The binder covers a loop-rich surface of a glycosyltransferase from Ligilactobacillus saerimneri. One loop runs through the middle of this patch, from a helix into a strand, offering exposed backbone along with proline and histidine rings. The N-terminus, further loops and a second helix form the rim.

The target sequence is: MENTLVSAIITTYGRPFSLVKRAIDSVLHQTYPHIELILVDDNGKNSSLHAKLLHQVTATFGAHVKYLSNTHNQGGQFSRNRGFWESRSEFVAFLDDDDVWLPNKIATQLQFFTNQDIGLVSCWGGRL

The starting binder is a 112-residue nanobody: EVQLVESGGGLVQAGGSLRLSCVASGISLEDSTIAWYRQPPGNERDWVATINIYATGYADSVKGRFTVSRDNAKNTLYLQMNSLEPEDTATYYCWDRFGRIWGQGTLVTVSS

Predicted structure:
């Protein structure tokens, strides 16, 4: 468990950088360290919000955030699935762009998920 | 040029205690997310504990026995290890998450 990779997937649509940053910060400041962070930007590649958000996230976080851009708005379910498809981990956790995680969320939940069936199915250590 | 230097390792009997230090230069630990890892002989590095500005966190295997702390004036991170067991034998590293910088390690040997 101490080395289990977790993919954190944030999906975003129509949100300012300040909210997206808050969500990102809460993932990057988890006490559990083995987290890959994937941001799926559903604003559409031609939108001004996408261009602005991509620039701001890249300038602020660099390679700590894997940035995925949908060509046009596809919805939350599509975006979560895309993030899941791009993940390389045994476990996946989703975070809405207007929410934050408590600092020990992942550390606590990894124990809970490996010991109980609670709506995520561990298949090779991942969901589904 | 960021450096992390661990010290305080040594040989200790089971049930004993040690305190490890990690001295940082080139970064401020106050604003950093720093973790302790350990690498048992012949094994991969395992997460032990993390400290950042919001919280501390611990691997299950060390909860209640190990405590991470920070002295900002000395730019130094500590790992207090109590009730040591032979399976705690490892090289201990500190790691700067955002800079992805490892220290050189300090060896802890716990004899039965």
């Amino acid at each position: 468990m101490e080395n289990t990779l977790v993919s954190a997937i944030i999906t975003t649509y129509g949100r300012p950088f300040s909210l997206v940053k808050r969500a990102i910060d809460s993932v990057l400041h988890q006490t559990y360290p083995h987290i890959e962070l994937i941001l799926v930007d559903d604003n559409g590649k031609n939108s001004s919000l996408h261009a602005k958000l991509l620039h701001q996230v890249t300038a602020t976080f660099g390679a700590h955030v894997k940035y995925l851009s949908n060509t046009h708005n596809q919805g939350g379910q599509f975006s979560r699935n895309r993030g899941f498809w791009e993940s390389r981990s045994e476990f996946v956790a989703f975070l809405d762009d207007d929410d934050v995680w408590l600092p020990n969320k992942i550390a606590t939940q990894l124990q809970f998920f490996t010991n109980q069936d609670i709506g995520l199915v561990s298949c090779w250590g991942g969901r589904l | 040029e960021v450096q992390l230097v661990e010290s305080g390792g040594g040989l200790v009997q089971a049930g004993g205690s040690l305190r490890l230090s990690c001295v940082a230069s080139g970064i401020s630990l106050e604003d950093s997310t720093i973790a302790w890892y350990r690498q048992p002989p012949g094994n991969e590095r395992d997460w032990v504990a993390t400290i950042n500005i919001y919280a501390t966190g611990y691997a299950d295997s060390v909860k209640g026995r190990f405590t991470v702390s920070r002295d900002n004036a000395k730019n130094t991170l500590y790992l207090q290890m109590n009730s040591l067991e032979p399976e705690d034998t490892a090289t201990y590293y500190c790691w700067d998450r955002f800079g992805r910088i490892w220290g050189q390690g300090t060896l802890v040997t716990v004899s039965s």

Numbering is sequential along each chain and follows no antibody scheme. All structures here, and the effect of every sequence change, are computed rather than measured. Substitutions are always in the binder, and each design is made from and compared with the template, meaning the best design so far.

## Design 1: T33S, T50L

Were the binder to take on T33S and T50L, the predicted result would be a large loss of binding. In the template, CDR1 residue T33 grazes target H29, while CDR2 residue T50 rests against target T31 and hydrogen-bonds to its backbone. The variant cannot be placed reliably. Leucine cannot make that bond, but the serine may share the blame.

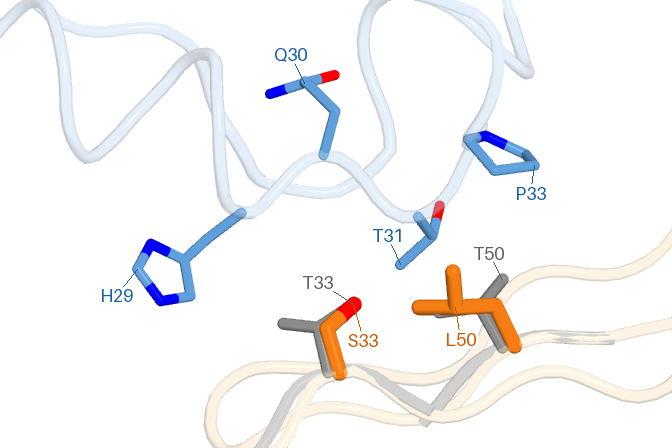
T50L and T33S near target H29, Q30, T31 and P33, with old side chains gray, new ones orange and target residues blue. Each close-up shows one of several predicted models, with close polar atoms joined by dashes; the description keeps to bonds found in a majority of the models.

## Design 2: L29V, R100E

For the L29V, R100E variant, modelled binding shows a gain over the template. Binder position 29 makes no steady contact before or after. R100 in CDR3 brushes target A63 and H64, and the glutamate brushes only H64. An acid may suit that histidine better, though such light contacts hardly explain the gain. Both substitutions carry forward.

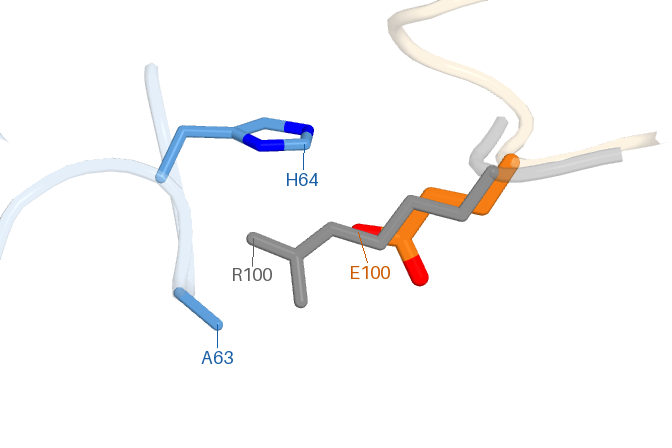
R100E beside target A63 and H64.

## Design 3: R97Q, F98L

Predicted binding after R97Q and F98L is much weaker. In the template's CDR3, R97 lightly touches target L28, P33, I35 and H64, and F98 lies against target L28 and H64. No dependable pose remains, perhaps for want of the arginine's reach and charge, the aromatic ring, or both.

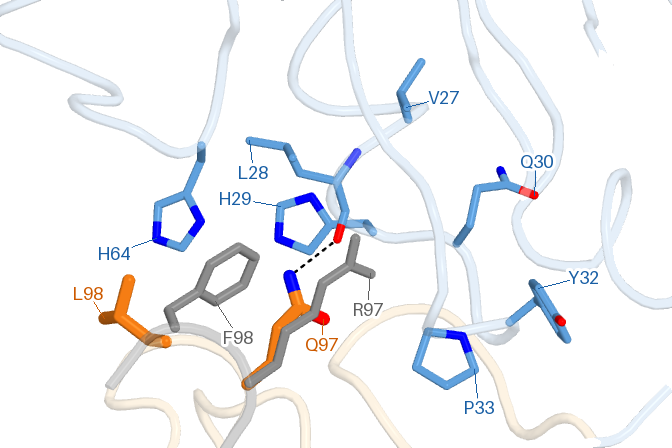
R97Q and F98L among target L28, H29, P33 and H64.

## Design 4: T33V, N52T

The T33V, N52T form is predicted to perform better than the template. Valine packs against target H29, which threonine only grazed. Binder T52 gives up the asparagine's hydrogen bond to the backbone of that histidine and keeps only light contacts.

Elsewhere, binder R97 gains bonds to the backbone of target P33 and I35, F98 trades packing on target H64 for a backbone bond, and Y37 loses its hold on target H34. Nonpolar contact with target H29 plausibly helps, though neither substitution is isolated. This becomes the template.

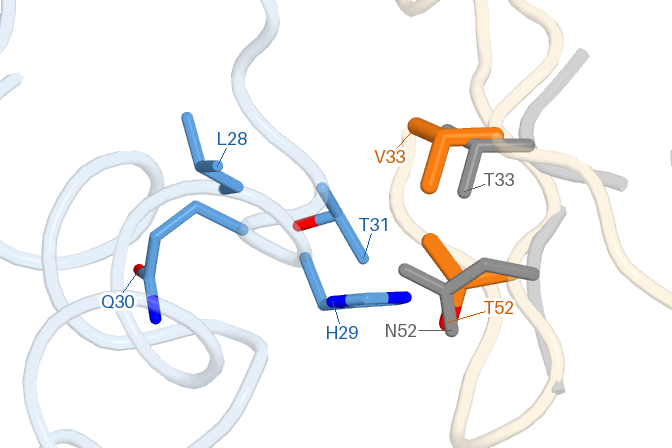
N52T and T33V alongside target L28, H29, Q30 and T31.

## Design 5: A55G, G57L, R97S

Adopting A55G, G57L and R97S would bring a steep loss of predicted binding. In the template, A55 sits on target P103, G57 skims target T31 and N104, and R97 bonds to the backbone of target L28, P33 and I35. The variant has no reliable pose. Serine is probably too short to replace those bonds, and the CDR2 changes may add to the cost.

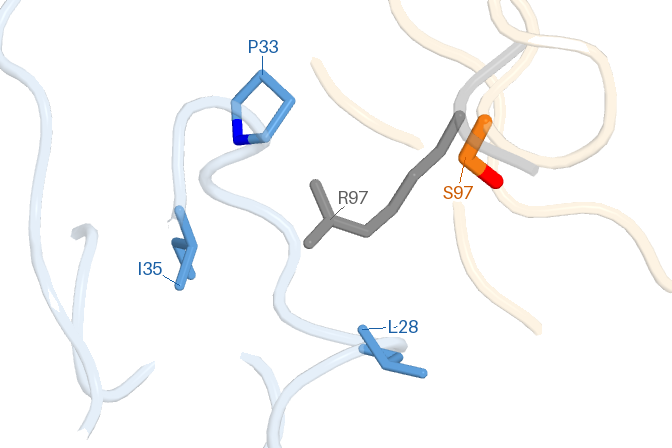
R97S laid onto the template's pose, with target L28, P33 and I35.

## Design 6: T50A, T56V

For T50A with T56V, the computed result is a large loss relative to the template. Alanine still touches target T31 but cannot bond to its backbone. Binder position 56 loses its backbone hydrogen bond to target N104, suggesting that the loop shifts. Binder Y37 regains target H34, apparently too little to compensate.

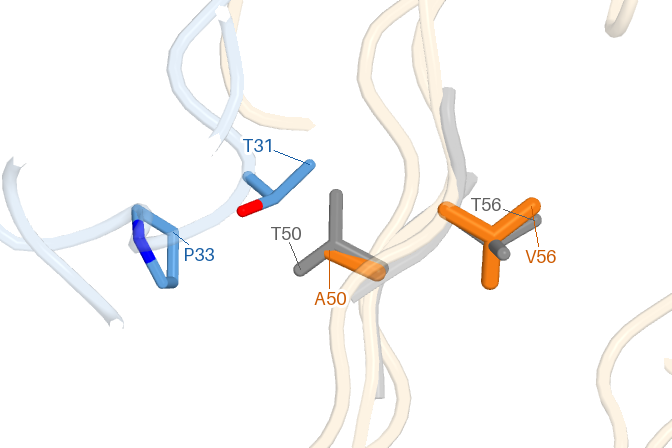
T50A and T56V with target T31 and P33.

## Design 7: T52Q, R97F

Binding after T52Q and R97F is expected to be far weaker, and no convincing complex forms. The template's T52 only skirts target H29, Q30 and T31, whereas R97 bonds to the target backbone. A phenyl ring has no donors for that job, and the longer glutamine may also crowd the loop.

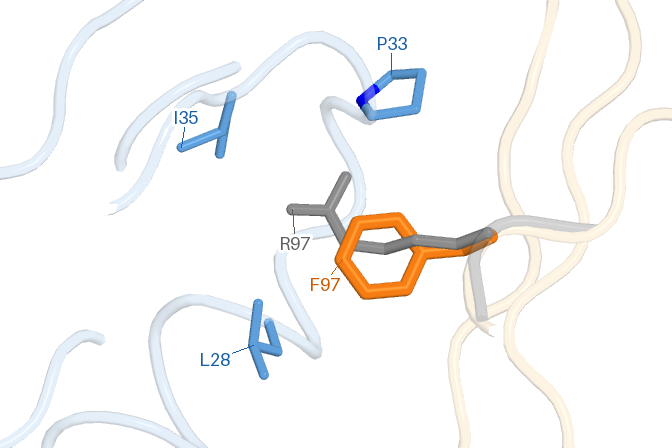
R97F laid onto the template's pose beside target L28, P33 and I35.

## Design 8: V33I, A35G

Against the target, the V33I, A35G form is predicted to do worse than the template. Isoleucine keeps the contact with target H29, but glycine removes the methyl group that rested on target P33. Binder R97 loses its bonds to target P33 and I35, and F98 leaves target H29, although Y37 recovers target H34. Either the added bulk or the missing methyl could be responsible.

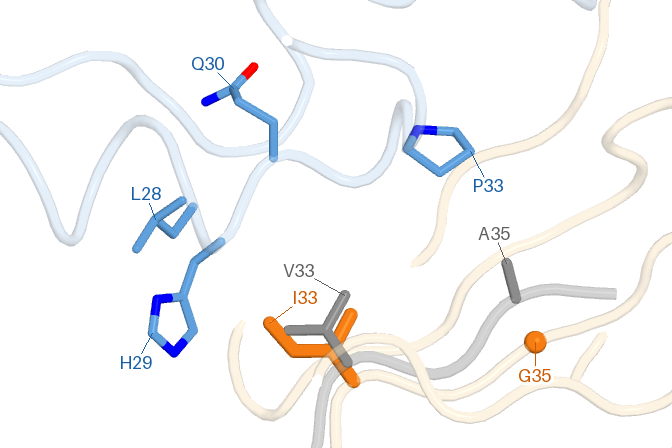
V33I and A35G facing target L28, H29, Q30 and P33.

## Design 9: S32G, I53P, Y54T

Were the binder to take on S32G, I53P and Y54T, predicted binding would improve. Binder position 32 has no steady contact either way. Y54 lay across target H29 and P103, and threonine scarcely reaches P103, but P53 now packs against target H29, which isoleucine only brushed. Proline may also stiffen CDR2, though the credit cannot be divided. All three enter the template.

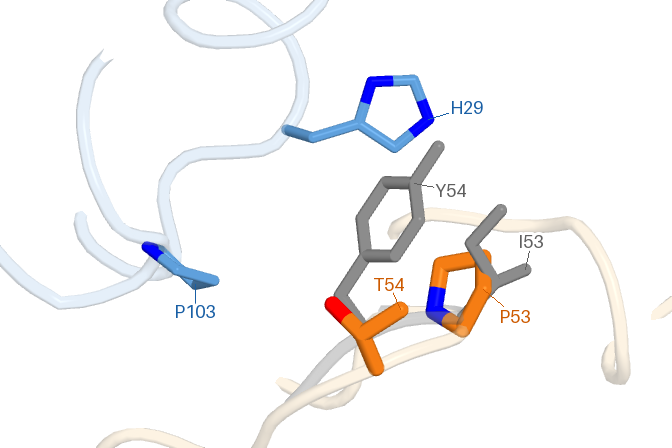
Y54T and I53P near target H29 and P103.

## Design 10: V33S, T56S

The V33S, T56S variant shows a loss of modelled binding relative to the template. Binder S56 keeps the backbone bond to target N104, while S33 only grazes target L28 and H29. Losing valine's packing on that histidine seems the likelier cause.

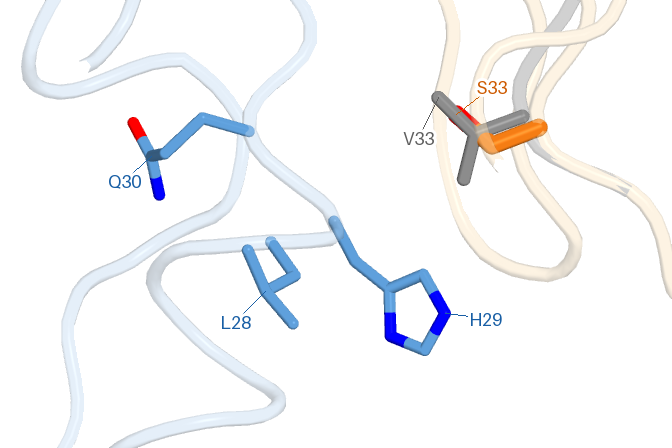
V33S beside target L28, H29 and Q30.

## Design 11: G57Y, R97I

Computed binding after G57Y and R97I is much weaker, with no trustworthy pose. The template's R97 leans on target L28 and bonds to the backbone of target I35, and isoleucine could at best supply the packing. Tyrosine may also lack room where binder G57 passes target T31 and N104.

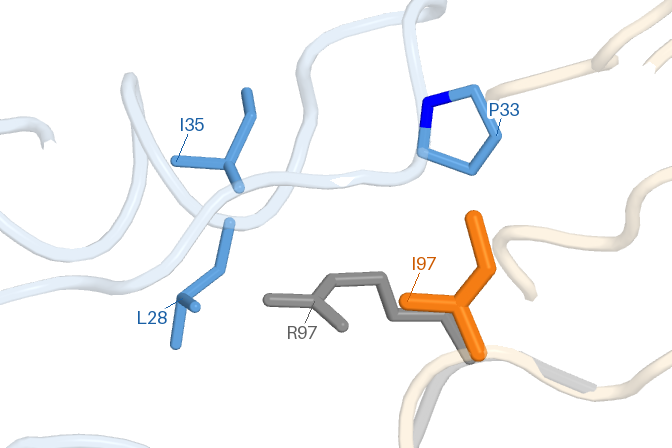
R97I laid onto the template's pose near target L28, P33 and I35.

## Design 12: T54E, R97D, F98E

The T54E, R97D, F98E form is predicted to fare far worse than the template and finds no settled position. Binder T54 only brushed target P103, but R97 bonded to target I35 and F98 covered target L28 and H29. Carboxylates are poor partners for backbone carbonyls or a leucine, which probably accounts for much of the loss.

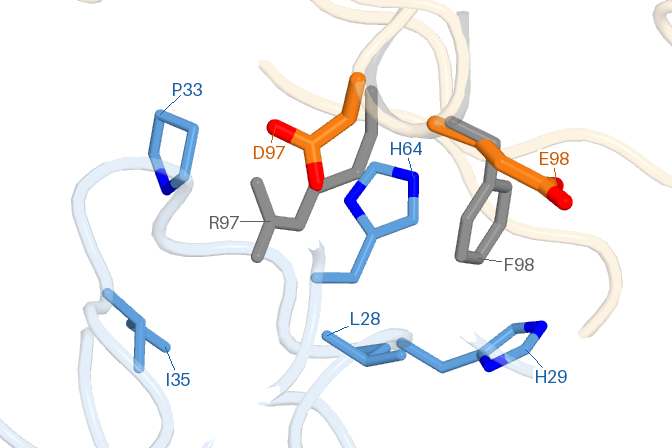
R97D and F98E laid onto the template's pose, with target L28, H29, P33, I35 and H64.

## Design 13: V33T, G99N

Taking on V33T and G99N would reduce predicted binding. Binder position 99 makes no steady contact in either form. Threonine replaces valine's packing on target H29 with a hydrogen bond, while binder P53 loses that histidine and Y58 loses its backbone bond to target Q111. New bonds from binder R97 to the backbone of target Q30 and Y32 do not compensate. The histidine seems better served by nonpolar contact here.

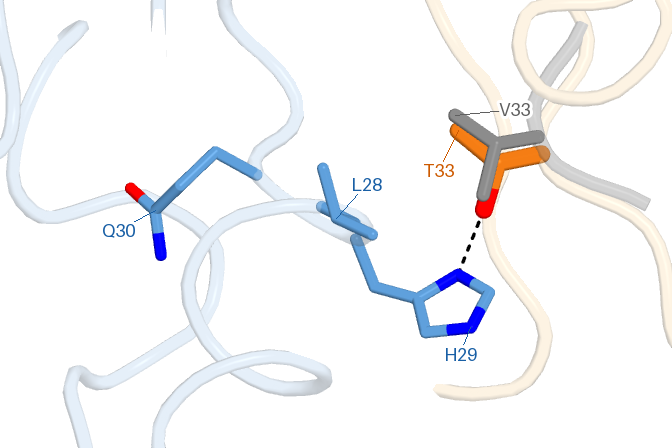
V33T next to target L28, H29 and Q30.

## Design 14: V33I, T52I

For V33I with T52I, the prediction is a heavy loss relative to the template. Binder I33 still meets target H29, and I52 packs against target H29 and P103, where threonine made only light contacts. However, binder P53 and F98 come off target H29, and F98 replaces E100 on target H64. The larger side chains may be displacing their neighbours.

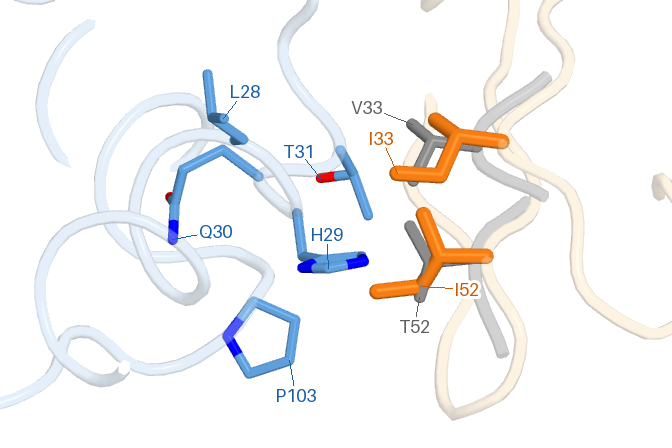
V33I and T52I around target H29, with L28, Q30, T31 and P103.

## Design 15: T56D, G57F

Expected binding after T56D and G57F is far weaker, and the binder cannot be placed with confidence. The template's T56 bonds through its backbone to target N104, with G57 close to target T31 and N104. A ring in place of glycine may block that approach, although the new charge could also matter.

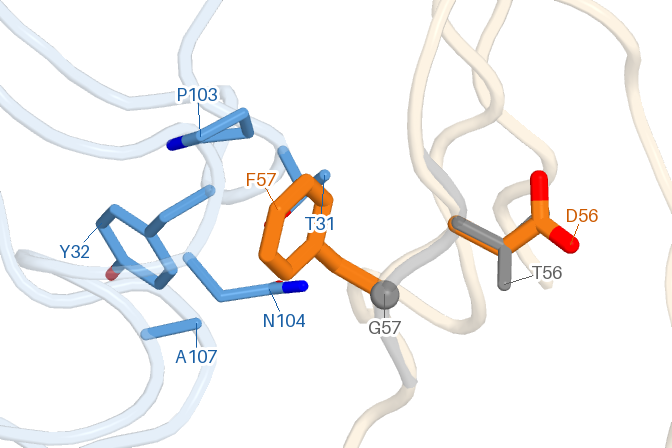
G57F and T56D laid onto the template's pose, with target T31, Y32, P103, N104 and A107.

## Design 16: A55H, F98Y

The A55H, F98Y form performs far worse than the template in the prediction. Yet histidine sits on target P103 as alanine did, and tyrosine keeps the packing on target L28 and H29 and the backbone bond to target H64. The contacts do not explain this loss.

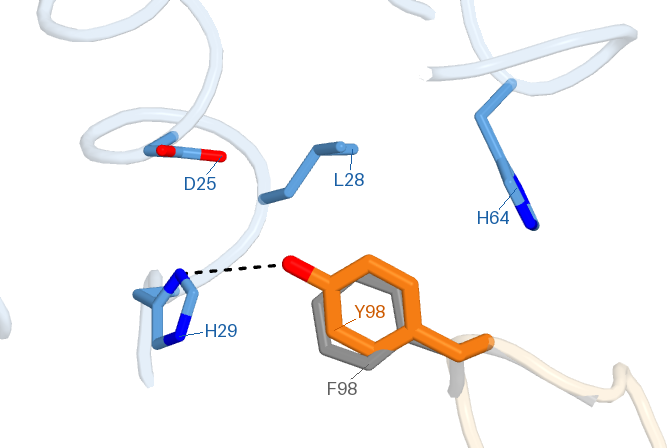
F98Y among target D25, L28, H29 and H64.

## Design 17: V33N, T50N, R97M

Were the binder to adopt V33N, T50N and R97M, predicted binding would fall sharply. No reliable pose survives changing the side chains that pack against target H29 and bond to the backbone of target T31 and I35. Methionine is long but lacks arginine's donors, and either asparagine may also fit poorly.

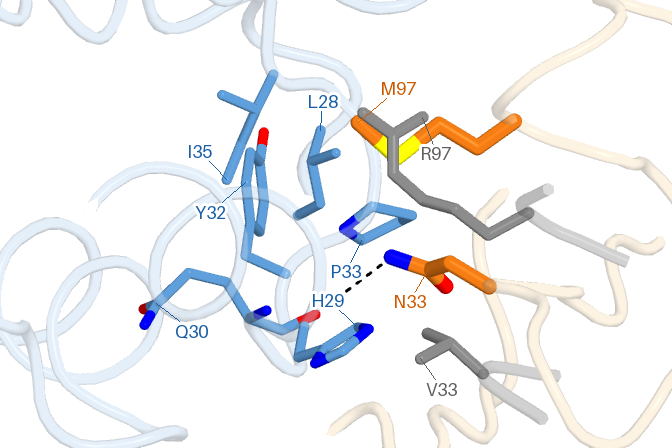
R97M and V33N near target L28, H29, P33 and I35.

## The best design

Design 9 is the best overall, with a confidently modelled interface and far better predicted binding than the start. It carries L29V, S32G, T33V, N52T, I53P, Y54T and R100E.

Its sequence is: EVQLVESGGGLVQAGGSLRLSCVASGISVEDGVIAWYRQPPGNERDWVATITPTATGYADSVKGRFTVSRDNAKNTLYLQMNSLEPEDTATYYCWDRFGEIWGQGTLVTVSS

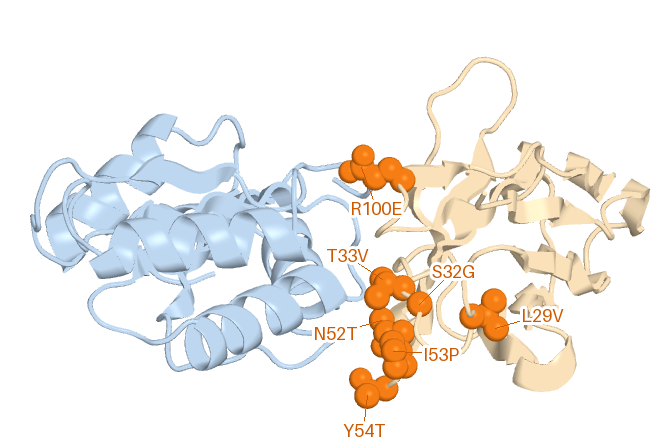
The final complex, with the target pale blue, the binder pale orange and side chains that differ from the start as orange spheres.

## What this target wants

The predictions favor hydrogen bonds to the backbone in and around the central loop, together with compact nonpolar packing on target H29. Because substitutions always came in groups, the preference at each position is an inference.

For the bonds, keep binder R97 reaching target I35 and T50 on target T31. Every design that replaces either fares far worse. Around target H29, the favored binder residues are V33, P53 and F98, with a modest threonine at 52. Small side chains suit the close approaches: binder A35 by target P33, A55 on target P103, and T56 and G57 by target N104. Binder E100 is accommodated against target H64.

The rest of the interface was never varied. Binder Y37, W47 and W95 surround target P33, binder R45 and D46 hold target N3, and binder Y58, D60 and K63 meet target Q111.

The predictions disfavor designs with polar or larger residues at binder position 33, bulk at 52, 55 or 57, or any tested replacement of F98, even tyrosine. An added contact is no guarantee of improvement when neighbouring residues lose theirs.